# Mutating a minibinder against a PilZ domain-containing protein

The target is a PilZ domain-containing protein from unclassified Acidobacteriota.

Target sequence: MAPTETPSGERRRSARTLQKVPVQVAGQGANGQAVNEAGEAVVISAHGALVKASAELRSGSEVELENTQTRQRARFRVIWATAKPLEGKWDMGVELQAGQAAPWAGA

Starting minibinder: HNLSKKEKKEILKFAKEVAKLIKKKFSKKVADIFFDVVKEYMGDMSLEEALALLKIIKKKIAYITAKNLVKMVVWLFPDDGEETIDKYLKKLQ

Computed backbone of the complex, before any changes:
Amino acid sequence: MAPTETPSGERRRSARTLQKVPVQVAGQGANGQAVNEAGEAVVISAHGALVKASAELRSGSEVELENTQTRQRARFRVIWATAKPLEGKWDMGVELQAGQAAPWAGA
Amino acid sequence: HNLSKKEKKEILKFAKEVAKLIKKKFSKKVADIFFDVVKEYMGDMSLEEALALLKIIKKKIAYITAKNLVKMVVWLFPDDGEETIDKYLKKLQ
Repeated sequence: MAPTETPSGERRRSARTLQKVPVQVAGQGANGQAVNEAGEAVVISAHGALVKASAELRSGSEVELENTQTRQRARFRVIWATAKPLEGKWDMGVELQAGQAAPWAGA
Repeated sequence: HNLSKKEKKEILKFAKEVAKLIKKKFSKKVADIFFDVVKEYMGDMSLEEALALLKIIKKKIAYITAKNLVKMVVWLFPDDGEETIDKYLKKLQ
């Protein structure tokens, strides 16, 4: 058992790792069209990632990320997004949904 | 990680630079929220992680709304869910 998981000095669920994971991004676009395209997950954690994609996803919507190196898949929700593209990519923060395992766990 | 005094000073110096940009784009209130989050949570991460997250935030200021900037900052640093995000959004009013 690991009884030390919630010491009062730890206010974060997980640390972020500056790592690029190639992903397939599937979700609902901000314009209502389905999105299913290659992208990148960066700044990953056990509970989320910053995702870079060519299409804007709807804030608050569900997005599925598949790690294309391992074929592991998980469902996330879009928490925040940029208002316009940066270097041709839309940046968004996504959070892992309950009961899912991050598709870069153990990486 | 235990940050040294020198490392904390380095993080806060860069955070002050980023806060000036946030203030210019949005307001002092948004910049203060940003700086408060950094101060509160930087002790829970390494120097490398803190500086990298600040660099990420800096790069996106021109491309994001004030509300989503607060969400991003709180999501990156505390990473402890919507209650913490809501707490800081409430300060934004």

Every structure and every effect on binding described here is computed, not measured.

## 1. K23->E, D44->E, A52->L

Upon these mutations, the complex is predicted to form more readily. Binder D44 lay against target R12, whereas the longer glutamate forms a salt bridge with target R11, plausibly suiting this arginine-rich loop. Binder L52 only grazes the target, and position 23 makes no lasting contact. No single mutation can be credited, and all three enter the working design.

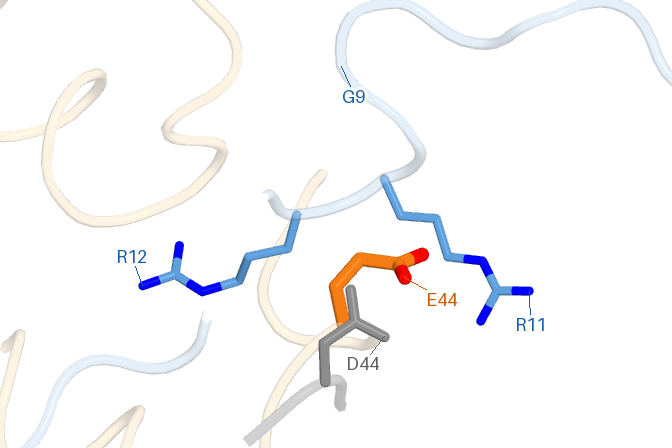
D44->E beside target G9, R11 and R12, with the old side chain gray, the new one orange and target residues blue. The close-ups each come from a single predicted structure, whose polar contacts are dashed; only those that persist from model to model count as bonds in the text.

## 2. F77->D, D79->K, E82->D

With these mutations, the modelled binder appears to bind far less tightly. The pose shifts, and although binder D77 pairs with target R13, positions 79 and 82 lose their salt bridges to target R16 and R77. Reversing one charge and shortening the other acid probably outweigh that gain.

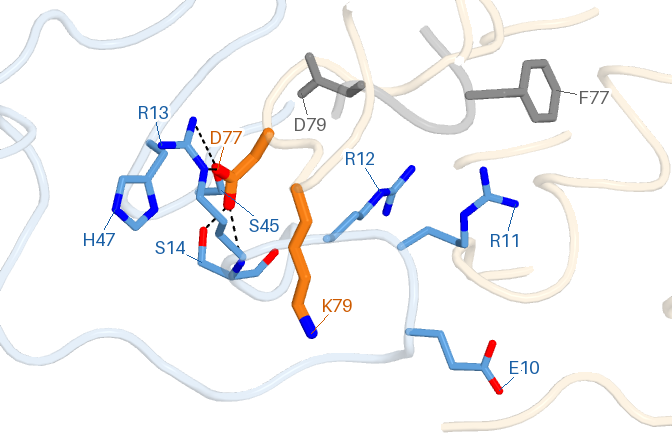
D79->K and F77->D near target R11, R13 and H47, with the old binder overlaid on the new pose.

## 3. M45->Y, L52->E, N68->H

Against the working design, this variant's predicted binding is judged about equivalent. Binder Y45 meets target R12, and binder H68 keeps contact with target W80 while hydrogen bonding to the A81 backbone. Binder E49, however, loses target A15 and R16, perhaps cancelling the gains. The mutations are not kept.

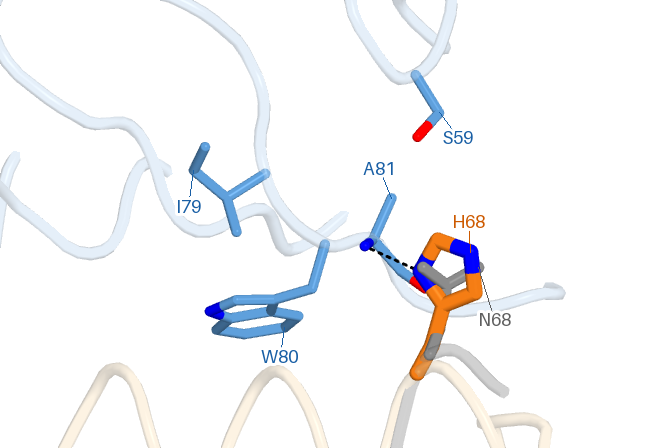
N68->H beside target I79, W80 and A81.

## 4. E49->K, Y63->W, F77->K

Carrying these mutations, the binder is expected to bind far worse than the working design. Binder Y63 lay along the target loop from T82 to L86; in the shifted pose, tryptophan retains only A83 and K84. Binder K49 leaves target R16 for L18 and I44, possibly repelled by the arginines.

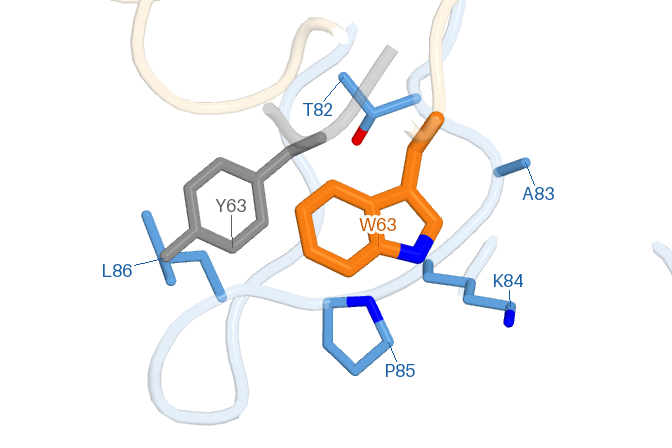
Y63->W against the target loop from T82 to L86.

## 5. L52->V, Y63->F, L76->V

Upon these mutations, the complex is predicted to form less readily. Binder F63 preserves tyrosine's loop contacts, V52 loses a faint touch, and V76 gains a backbone hydrogen bond to target R16. These modest changes do not clearly explain the decline.

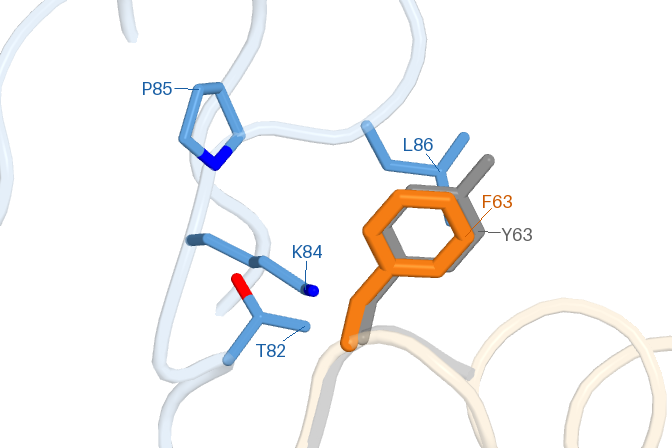
Y63->F beside target T82, K84, P85 and L86.

## 6. E49->R, L53->D, W75->Y

With these mutations, the binder appears in the prediction to bind less tightly. Binder D53 gains a salt bridge with target R16, but binder R49 puts a like charge beside it. Binder Y75 keeps much of tryptophan's footprint yet loses target R16 and L50, suggesting that the smaller ring fills the site less well.

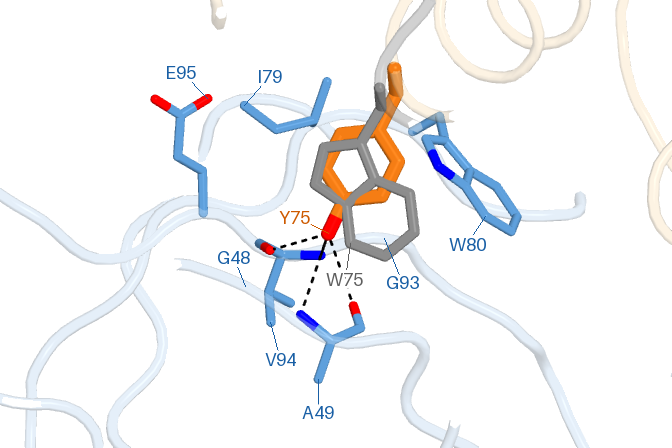
W75->Y among target A49, I79, W80, G93 and V94.

## 7. E49->K, Y63->W, W75->Y

This variant's computed binding is judged far worse than the working design's. Binder K49 loses target A15, binder W63 loses the backbone hydrogen bond to target K84, and binder Y75 no longer reaches target L50 or I79. Small losses at separate anchors may add up.

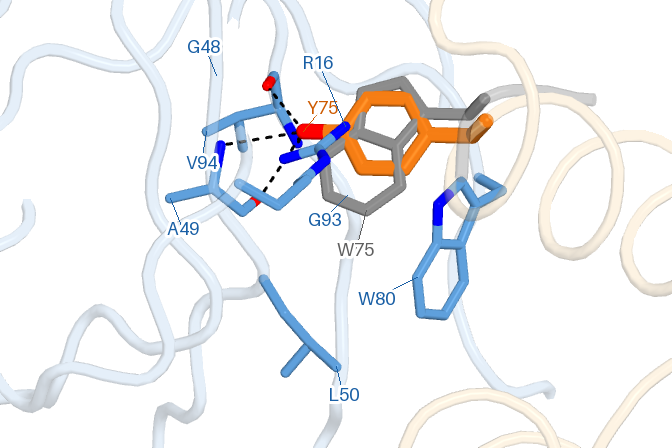
W75->Y among target R16, A49, L50 and W80.

## 8. Y63->F, W75->I, D80->N

Carrying these mutations, the binder is predicted to bind worse than the working design. Binder I75 keeps its backbone hydrogen bond to target R16, but trades tryptophan's broad packing for target E95 alone. Hydrophobicity without a flat ring seems insufficient, although binder F63 and N80 also lose target P85 and G9, respectively.

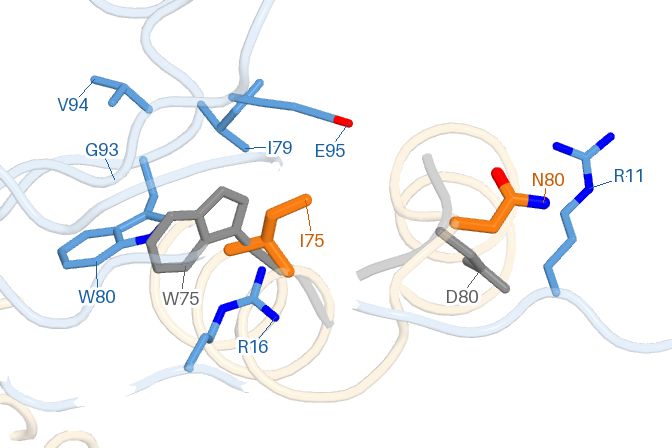
W75->I and D80->N near target R11, R16, W80 and E95.

## 9. E49->N, N68->D, M72->K

Upon these mutations, the modelled complex forms far less readily. Binder N49 loses the hydrogen bond to the target R16 backbone, and binder D68 withdraws from target W80. Binder K72 gains a salt bridge with target D91, but bringing charges to the W80 surface may carry a desolvation cost.

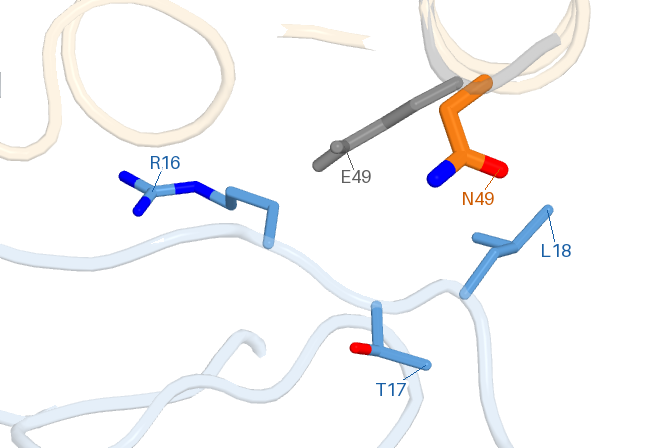
E49->N near target R16, T17 and L18, with the old binder overlaid on the new pose.

## 10. N68->L, W75->L, D79->N

With these mutations, the binder is expected to bind far less tightly. It cannot be placed reliably, so the new contacts are unknown. Likely causes include removing the large ring of binder W75 and the charge that paired binder D79 with target R16.

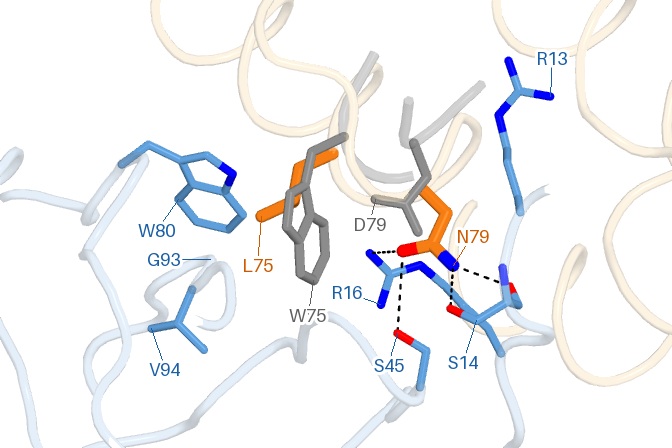
W75->L and D79->N with target R13, R16, W80 and V94.

## 11. L76->R, F77->K, E82->T

Compared with the working design, this variant's predicted binding is far worse. The binder shifts, its R76 and K77 merely skim the target around E95, and its T82 cannot keep the salt bridge to target R77. Extra positive charge probably suits this basic site poorly.

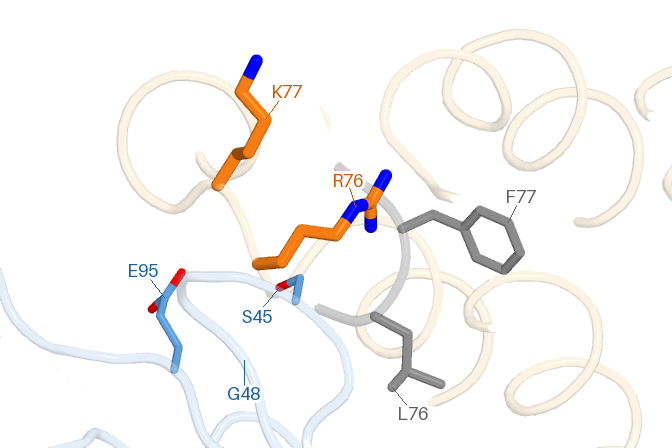
L76->R and F77->K near target S45, G48 and E95, with the old binder overlaid on the new pose.

## 12. E49->P, L52->G, L76->Y

Carrying these mutations, the modelled binder binds far worse than the working design. Binder positions 49 and 52 lose touch with the target, while binder Y76 reaches target V43 and binder I56 leaves it. Proline and glycine often destabilize helices and may disturb the binder's third helix.

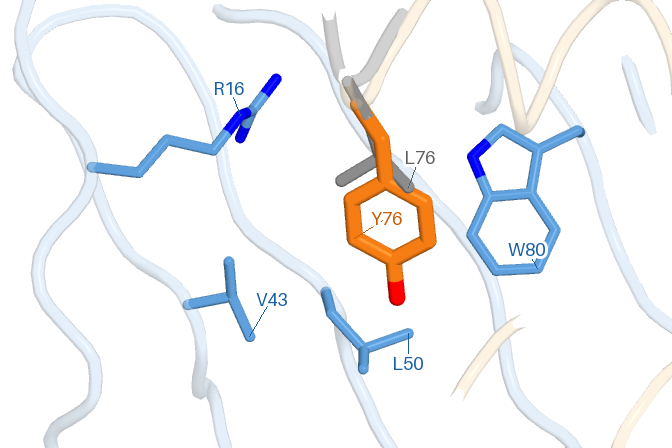
L76->Y among target R16, V43, L50 and W80.

## 13. K39->E, K60->L, P78->S

Upon these mutations, the complex is predicted to form more readily. Binder K60 had a salt bridge with target D91 but sat near the like charge of target K52. Leucine gives up both and rests against target W80, T82 and D91, plausibly a favorable trade. Binder E39 and S78 make little or no contact, though they may contribute. This variant becomes the working design.

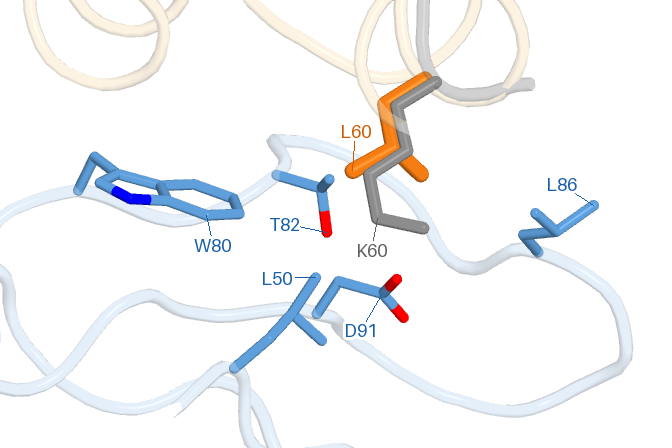
K60->L among target L50, W80, T82 and D91.

## 14. H1->Y, I64->G, L76->Q

With these mutations, the modelled binder appears to bind far less tightly. Binder I64 covered target W80 and T82, and glycine has no side chain to do so. Binder Q76 adds a backbone hydrogen bond to target R12, apparently too little compensation, while binder Y1 makes no lasting contact.

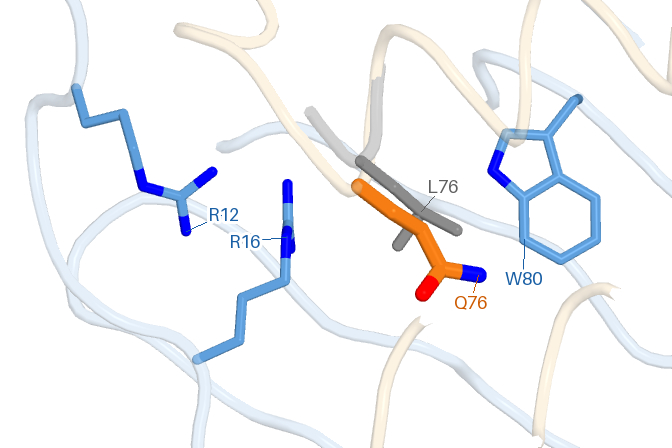
L76->Q near target R12, R16 and W80.

## 15. L52->E, K58->E, L60->I

This variant's computed binding is judged worse than the working design's. Binder I60 keeps target W80 and D91 but loses T82, hinting that side-chain branching matters. Binder E52 also loses target T17, and binder position 58 stays out of contact.

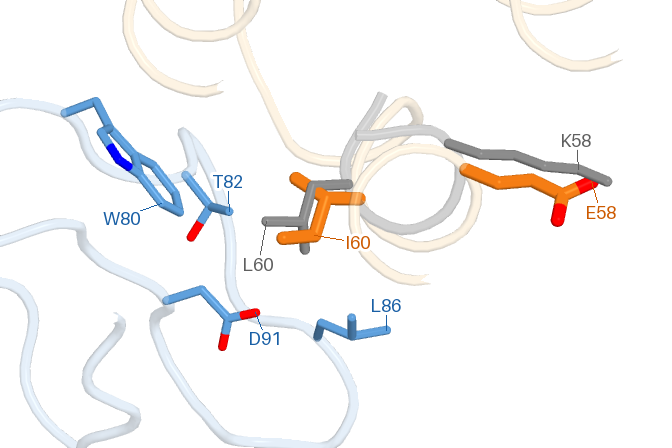
L60->I and K58->E with target W80, T82, L86 and D91.

## 16. N2->R, M72->S, D79->S

Carrying these mutations, the binder is expected to bind worse than the working design. Binder S72 still touches target W80, though serine offers less nonpolar surface, and binder S79 loses the hydrogen bond to the target S14 backbone. Either could matter, while binder R2 does not engage the target.

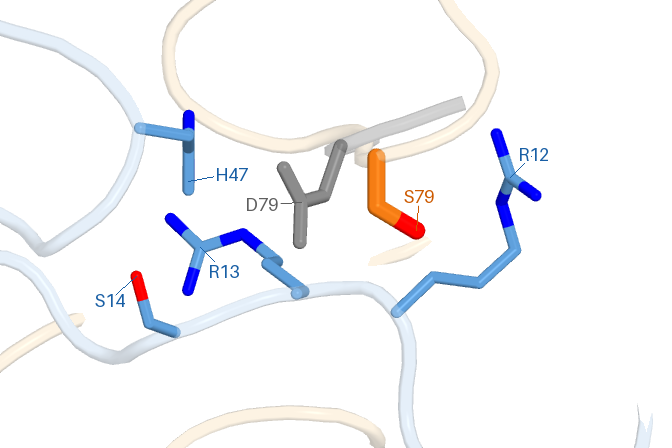
D79->S beside target R12, R13, S14 and H47.

## 17. N2->I, L60->K, S78->R

Upon these mutations, the complex is predicted to form less readily. Binder K60 regains its salt bridge with target D91, but again approaches target K52 and loses T82. This supports leucine here without proving the case, since binder R78, now touching target E10, and I2 arrive with it.

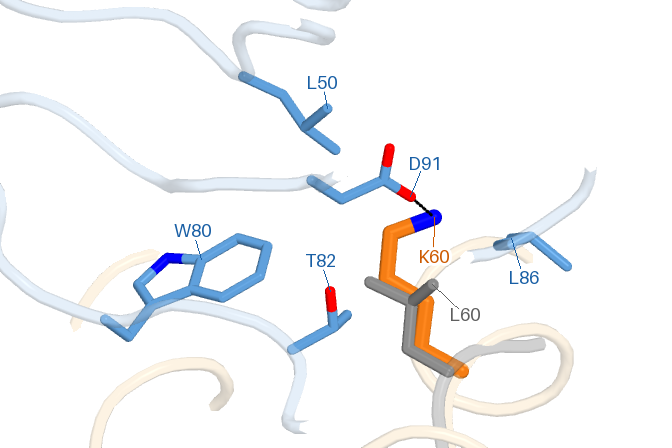
L60->K among target L50, W80, T82 and D91.

## 18. I56->S, N68->F, W75->Q

With these mutations, the binder is expected to bind far less tightly, and no dependable pose emerges. Binder I56 lay against target V43, and binder W75 against target strand residues including A49, I79 and W80. Smaller polar replacements probably sacrifice that packing.

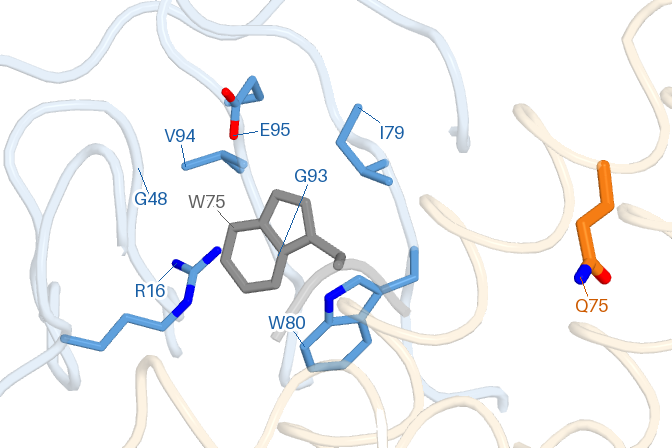
W75->Q near target R16, I79, W80 and E95, with the variant overlaid on the earlier design's pose.

## The resulting design

The best design is variant 13, predicted to bind far better than the start. It carries K23->E, K39->E, D44->E, A52->L, K60->L and P78->S.

Final sequence: HNLSKKEKKEILKFAKEVAKLIEKKFSKKVADIFFDVVEEYMGEMSLEEALLLLKIIKKLIAYITAKNLVKMVVWLFSDDGEETIDKYLKKLQ

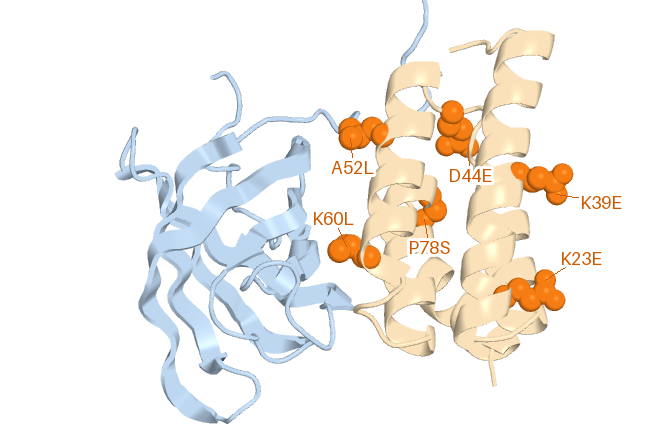
The final complex, with the target pale blue, the binder pale orange and side chains that differ from the start as orange spheres.

## What this target wants

Because mutations always come in groups, each preference is an inference. The predictions favor tryptophan at binder position 75, spread across the target's strands, and tyrosine at 63, along the target's T82 to L86 loop. They favor nonpolar binder L60, I64 and M72, with neutral N68, around target W80, and binder L52 and I56 against target L18 and V43.

Facing the target's arginine-rich loop, they favor acidic binder residues: E44 by target R11, E49 hydrogen bonded to the target R16 backbone, and D79 to the target S14 backbone.

The predictions disfavor adding positive charge near that loop, shrinking binder W75 or I64, and putting proline and glycine into the binder's third helix. A new salt bridge is no guarantee of better predicted binding when other contacts are lost with it.